Mutating a minibinder against a Marinobacter antirestriction protein

The target, an antirestriction protein from Marinobacter: MVPRSKPEETPMTEQAIETPLICSRVSDEQRMNILPRYAGKHFMLLEGLIYKVMGEYSEAYQGGYWIMWELSNGAFYMAPGDRRETFPMTCAGNWYSGTMTADAAGVVACLVAFNRLAWHTREERFINLFYGLREWAAEHPEASEIFAAID

The starting binder: MNEEYWKKQAEKLEKKMTKEQIEEAKKLLKELYKNSKAFKEAVKNGYSYYEAYLILLKVAKGEQ

In silico complex, binder last:
């Protein structure tokens, strides 16, 4: 019989909800591997879509270098890395208007792109990327703005 | 051979797009060329310029 031992194993196997997400910057040496790793054959489509979405959300976006980040839950994202510290962000579809750091803007752009690719490709990997990044967004200092923008 | 095929496909799609959409696709391609190490590596290994352009035309057109 197992009545007493089962309750303990359940808490042990579930891990505490406080399992911290770790966000690690992708090195310059590894940048060429990140998008193919996470997006497979769709890596160019994903990168193009991220840039397009950023331009849709911010009239101030004019291209540039993007920092890539890996998350310990198996997701990733990228964000503008130039000297512009904040971006005005708008989404006509939900009437969002506000200002975000480049990092938060990158989270928004990637969440939108992952969602669009999930619908376009029907591939589970983009669903998993979306929810993995959403988990990070919930811990982000700008979570309120991020979730308002993607609503 | 493959380059000619992709060029024709891109030209066909351009005819169904606005000037604004085409300019956006060219801007996105320039961004990829400048900023994407994955794209640069793919081109170095023989990935077609026009295949990349076609992908970005589709991005710019949206899934309308």
């Amino acid at each position: 019989m197992v009545p007493r031992s089962k309750p303990e194993e359940t808490p042990m196997t579930e891990q505490a909800i406080e399992t911290p997400l770790i966000c690690s910057r992708v090195s310059d040496e590894q940048r060429m591997n990140i998008l193919p790793r996470y997006a497979g054959k769709h890596f160019m489509l994903l990168e193009g879509l991220i840039y397009k979405v950023m331009g849709e959300y911010s009239e101030a976006y004019q291209g540039g270098y993007w920092i890539m980040w890996e998350l310990s839950n198996g997701a990733f994202y990228m964000a503008p890395g130039d000297r512009r510290e904040t971006f005005p962000m708008t989404c006509a579809g939900n009437w969002y208007s506000g200002t975000m750091t480049a990092d938060a803007a990158g989270v928004v752009a990637c969440l939108v792109a992952f969602n669009r690719l999930a619908w376009h490709t029907r591939e589970e990997r983009f669903i998993n990327l979306f929810y993995g990044l959403r988990e990070w967004a919930a811990e982000h200092p700008e979570a309120s703005e991020i979730f308002a923008a993607i609503d | 051979m493959n380059e000619e095929y992709w060029k024709k496909q891109a030209e066909k799609l351009e005819k169904k797009m606005t000037k604004e959409q085409i300019e956006e696709a060219k801007k996105l391609l320039k961004e990829l060329y400048k900023n994407s190490k994955a794209f640069k590596e793919a081109v170095k290994n023989g990935y077609s310029y026009y295949e990349a352009y076609l992908i970005l035309l589709k991005v710019a057109k949206g899934e309308q």

All structures and changes in binding here are computed, not measured.

Problem: State how mutating the binder's glutamate 41 to leucine alters the interaction.

Solution: The predicted interaction is diminished, so the starting binder remains the working design. Glu41, in helix 3, rests against target Met32. Leucine might seem to suit a methionine, but it yields no reliable pose, leaving the loss unexplained.

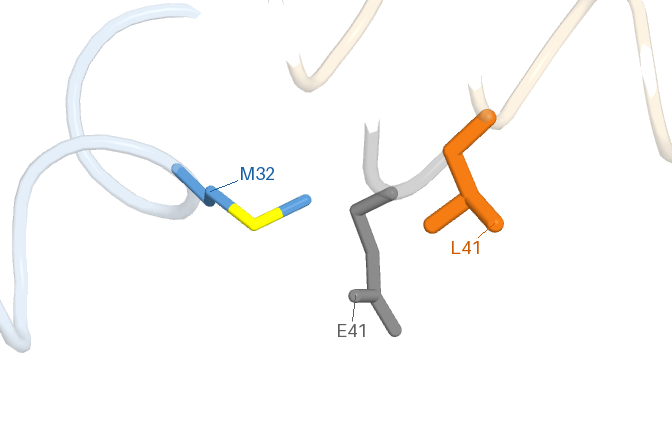
Glutamate 41 to leucine beside target Met32, with the old side chain gray, the new one orange and target residues blue. In every panel, a dashed line is a polar contact in that particular model; the discussion ignores those that don't recur across predictions.

Problem: If we swap tyrosine 47 to valine and alanine 60 to tyrosine, does the binder hold on differently?

Solution: Yes, it is predicted to lose hold. The binder's loop residue Tyr47 lies against target Met44, while Ala60 in helix 4 grazes target Lys52. The variant cannot be placed confidently, and either mutation could be responsible.

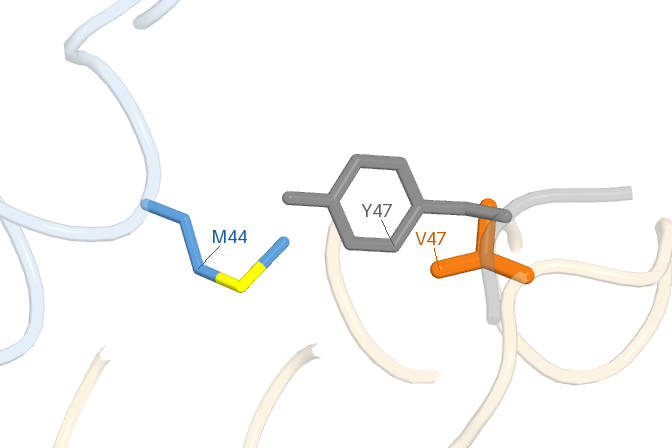
Tyrosine 47 to valine, with target Met44.

Problem: Assuming isoleucine 55 to leucine were built, would it beat the working design?

Solution: Probably not; it is expected to fall short. Ile55 in helix 4 meets target Leu45, and leucine gives no dependable pose. Both are equally large and nonpolar, so the branching may matter.

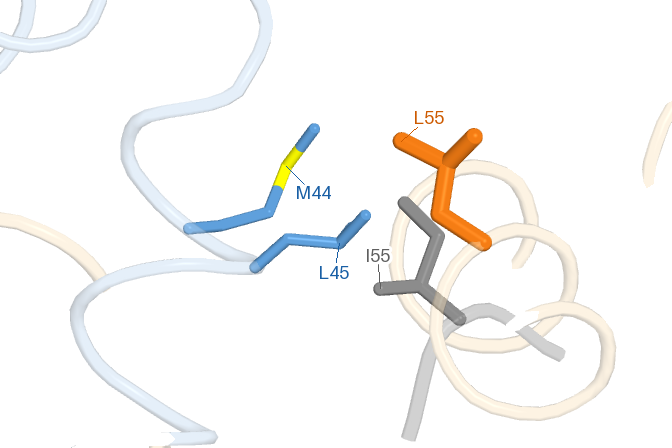
Isoleucine 55 to leucine, with target Met44 and Leu45.

Problem: Is glutamate 41 to tyrosine, with glycine 62 to isoleucine, a gain or a loss?

Solution: A predicted gain, and this becomes the working design. Tyr41 keeps the contact with target Met32. Gly62, in the loop after helix 4, had no steady partner, whereas Ile62 reaches target Leu49, Arg116 and His120. Burying more nonpolar surface plausibly helps, though the mutations' shares cannot be separated.

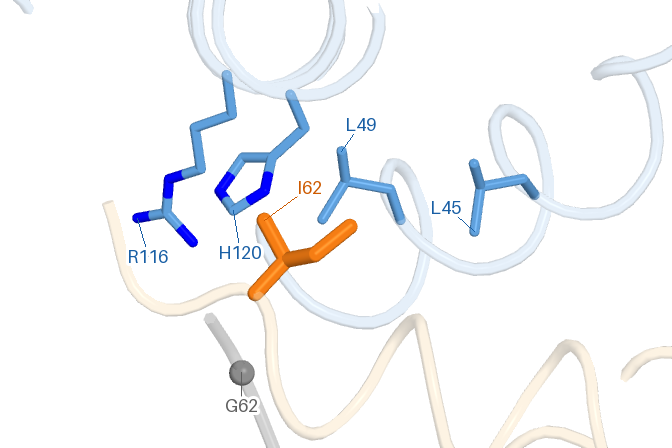
Glycine 62 to isoleucine, with target Leu45, Leu49, Arg116 and His120.

Problem: State how glutamate 24 to phenylalanine, with leucine 56 to asparagine, alters the interaction.

Solution: The modelled interaction is greatly diminished, with no trustworthy pose. Glu24 in helix 2 had a salt bridge to target Lys52, which phenylalanine cannot form. Leu56 in helix 4 only brushed target Gly48, so a polar replacement might instead disturb the binder's own fold.

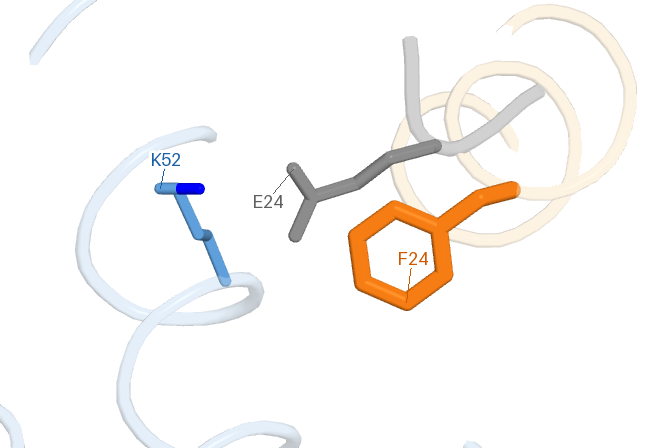
Glutamate 24 to phenylalanine, laid onto the earlier design's pose, with target Lys52.

Problem: If we swap asparagine 35 to aspartate, does the binder hold on differently?

Solution: Yes, its predicted hold is much weaker, and its placement uncertain. Asn35, in the loop after helix 2, hydrogen-bonds to the backbone of target Gly64. Aspartate adds a charge and cannot donate a hydrogen bond, which may spoil that link.

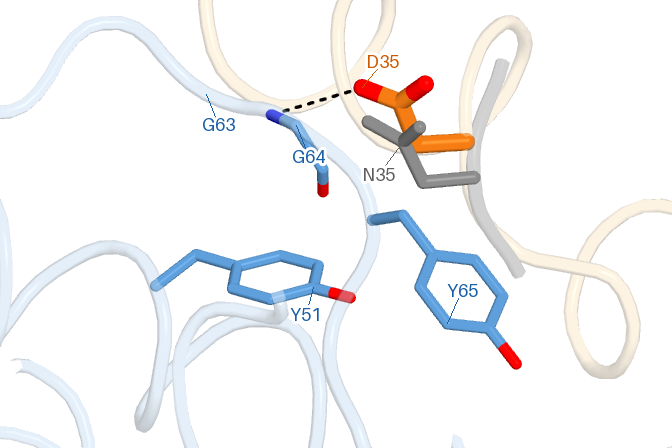
Asparagine 35 to aspartate, with target Tyr51, Gly63, Gly64 and Tyr65.

Problem: Would lysine 37 to proline beat the working design?

Solution: Most likely, and by a wide predicted margin, so it is carried forward. Binder Pro37 touches target Arg31 and Met32 just as lysine did, so the contacts do not explain the gain. Proline may steady the start of helix 3, and it removes a positive charge beside that arginine.

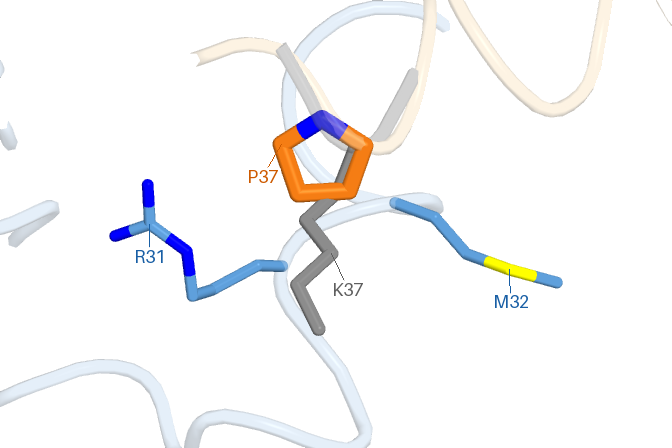
Lysine 37 to proline, with target Arg31 and Met32.

Problem: Is alanine 42 to glycine, with valine 59 to threonine, a gain or a loss?

Solution: A predicted loss. Position 42 in helix 3 skims target Phe43 either way, though glycine tends to loosen helices. Val59 in helix 4 contacts target Leu45, Gly48, Leu49 and Lys52; the more polar threonine gives up Leu45 and Lys52. Either change could be costly.

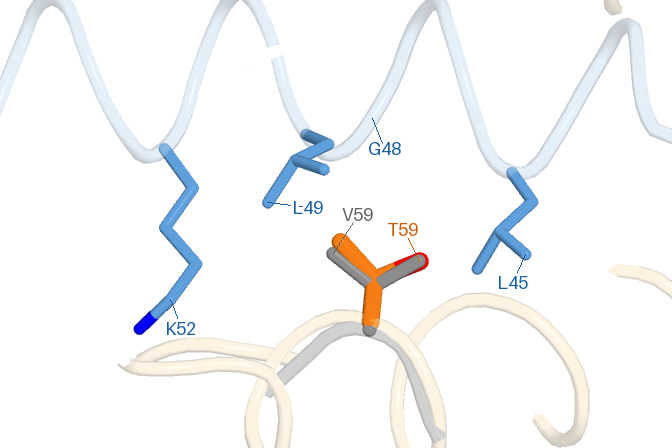
Valine 59 to threonine, with target Leu45, Gly48, Leu49 and Lys52.

Problem: State how alanine 38 to phenylalanine, with alanine 52 to glutamate, alters the interaction.

Solution: The computed interaction is sharply diminished, and no convincing pose emerges. Binder Ala38 in helix 3 nestles among target Met32, Pro36 and Phe43, where a ring may not fit. Binder Ala52 in helix 4 faces target Met44, probably a poor neighbor for a charge.

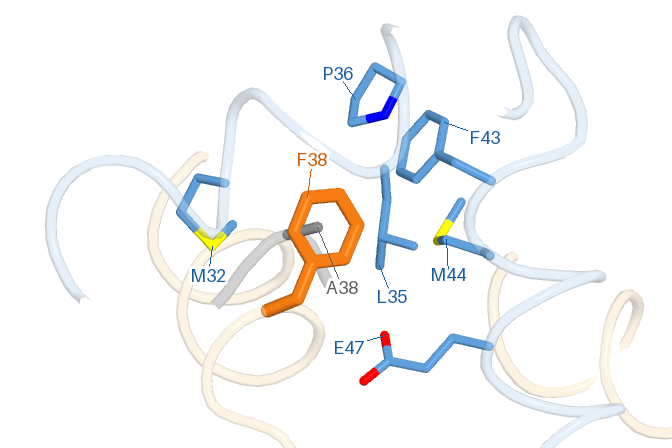
Alanine 38 to phenylalanine, with target Met32, Pro36, Phe43 and nearby residues.

Problem: If we swap glutamate 31 to isoleucine, does the binder hold on differently?

Solution: Yes, it is predicted to hold on far better, and becomes the working design. Glu31 in helix 2 lay against target Tyr51 and hydrogen-bonded to target Tyr61. Isoleucine keeps only Tyr51, while binder Ala38 gains contact with target Leu35 and a backbone hydrogen bond to target Glu47. A nonpolar side chain against the Tyr51 ring, with this reseating, seems to outweigh the lost bond.

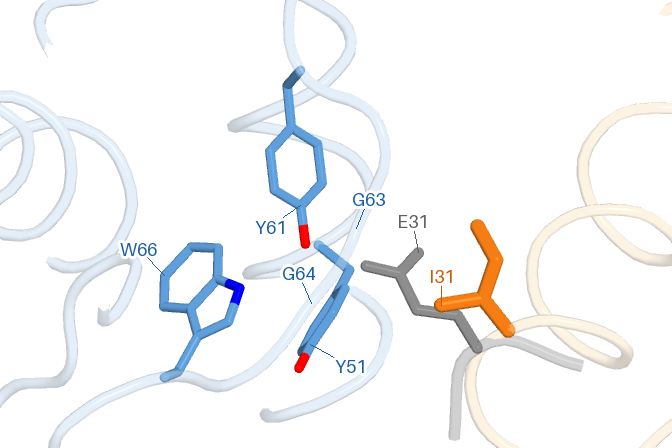
Glutamate 31 to isoleucine, with target Tyr51, Tyr61 and nearby residues.

Problem: Would lysine 40 to glutamate beat the working design?

Solution: Probably not; they are predicted to be about even, and lysine stays. Either side chain at this helix 3 position scarcely reaches target Met32, which may be why reversing the charge matters little.

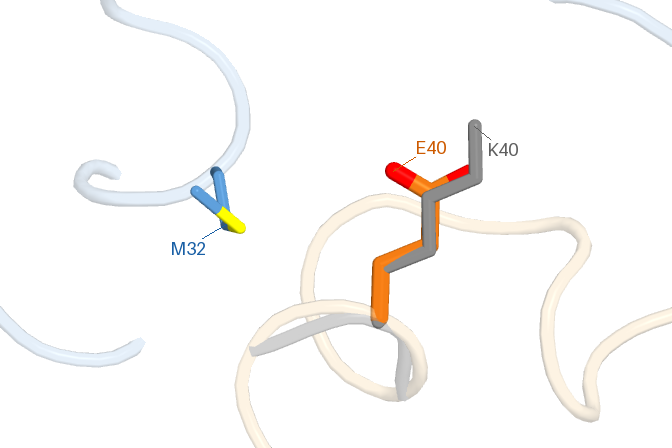
Lysine 40 to glutamate, with target Met32.

Problem: Is tyrosine 41 to asparagine, with glutamine 64 to lysine, a gain or a loss?

Solution: A loss, by prediction. Binder Tyr41 now spans target Met32, Pro36 and Phe43, but asparagine reaches only Met32. The binder's last residue just grazes target Arg116 before and after, making the missing ring the likelier cause.

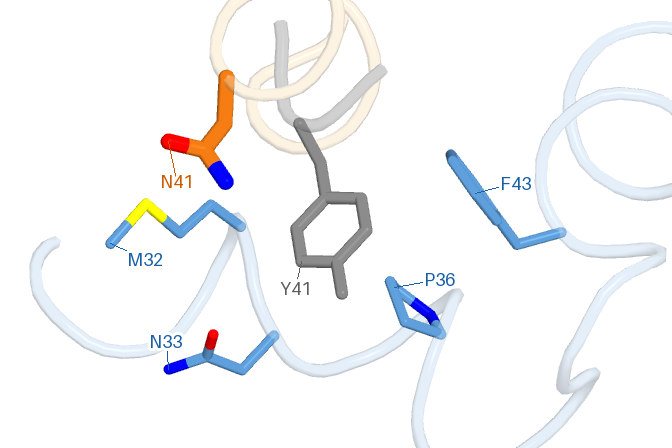
Tyrosine 41 to asparagine, with target Met32, Asn33, Pro36 and Phe43.

Problem: State how phenylalanine 39 to tyrosine, with alanine 60 to methionine, alters the interaction.

Solution: The predicted interaction is greatly diminished. Phe39 in helix 3 presses on target Met44, whereas tyrosine hardly meets it, perhaps because its hydroxyl fits poorly. Met60 leans on target Lys52 in place of Ala60's backbone hydrogen bond, and binder Glu24 loses its salt bridge. Neither mutation can be singled out.

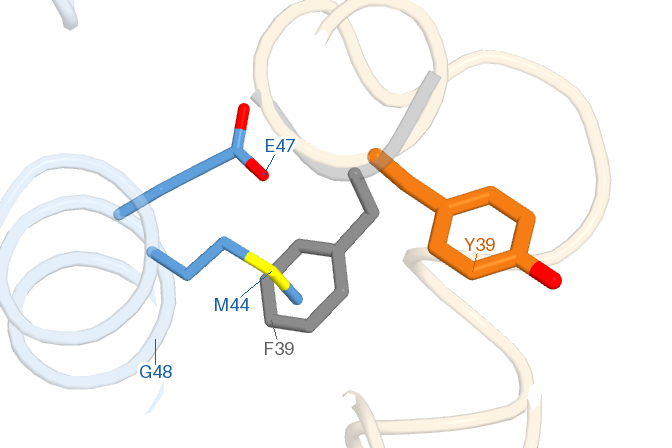
Phenylalanine 39 to tyrosine, with target Met44, Glu47 and Gly48.

Problem: If we swap tyrosine 41 to serine, does the binder hold on differently?

Solution: Yes, it loses much of its modelled hold. Serine retains target Met32 but not Pro36 or Phe43, and binder Ala38 loses its hydrogen bond to target Glu47. This lone mutation shows that tyrosine matters here, probably because its broad ring covers the nonpolar patch.

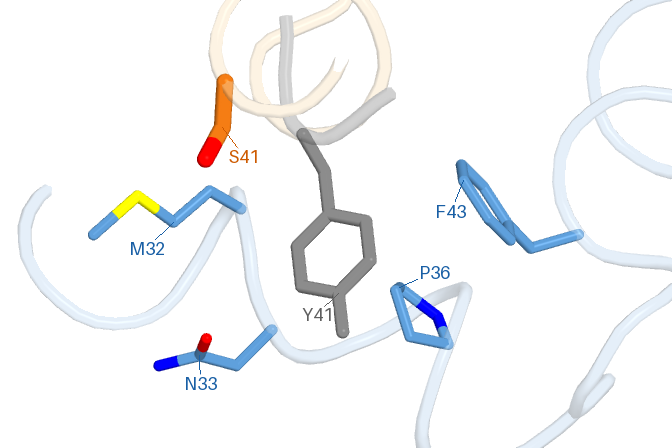
Tyrosine 41 to serine, with target Met32, Asn33, Pro36 and Phe43.

Problem: Would alanine 42 to phenylalanine beat the working design?

Solution: Probably not; it is expected to fall far short. Like alanine, the ring contacts target Phe43 and Met44, but binder Tyr47 loses both of them. The added bulk appears to displace a useful neighbor.

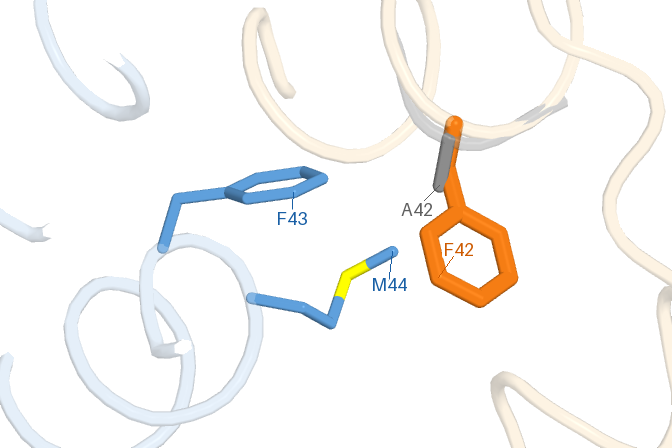
Alanine 42 to phenylalanine, with target Phe43 and Met44.

Problem: Is glutamate 24 to tyrosine a gain or a loss?

Solution: Seemingly neither; the prediction is a wash, and glutamate stays. Tyrosine still lies against target Lys52, giving up the salt bridge but also a possible repulsion from target Glu56. The bridge thus looks dispensable, which points suspicion at Asn56 in the earlier design pairing it with Phe24.

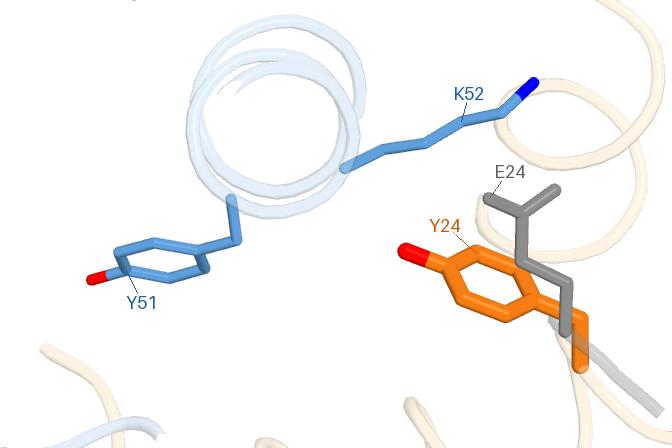
Glutamate 24 to tyrosine, with target Tyr51 and Lys52.

The best design carries Ile31, Pro37, Tyr41 and Ile62. It has a confidently modelled interface and is predicted to bind far better than the start.

Its sequence: MNEEYWKKQAEKLEKKMTKEQIEEAKKLLKILYKNSPAFKYAVKNGYSYYEAYLILLKVAKIEQ

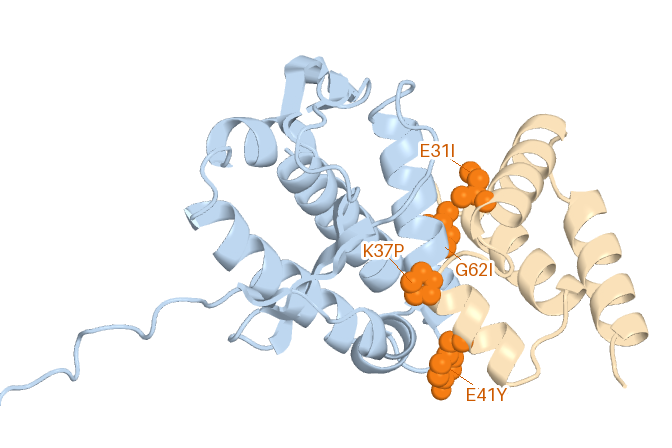
The final complex, with the target pale blue, the binder pale orange and side chains that differ from the start as orange spheres.

The predictions favor a binder that covers this target's nonpolar surface with closely fitted side chains. They favor Ile31 against target Tyr51, proline opening helix 3 at position 37, and Tyr41 across target Met32, Pro36 and Phe43. Binder Ala42 suits the tight space by target Phe43 and Met44, and Ile55 suits target Met44 and Leu45. Evidence from paired mutations also supports keeping binder Ala38, Phe39, Tyr47, Val59 and Ile62, the last two against target Leu45 and Leu49.

Among polar contacts, the predictions favor a neutral Asn35, and the best design retains hydrogen bonds from binder Ser36 and Ala38 to target Glu47. Binder positions 24 and 40 tolerate some change. Avoid bulk at 42, small polar residues or leucine at 41, aspartate at 35 and leucine at 55.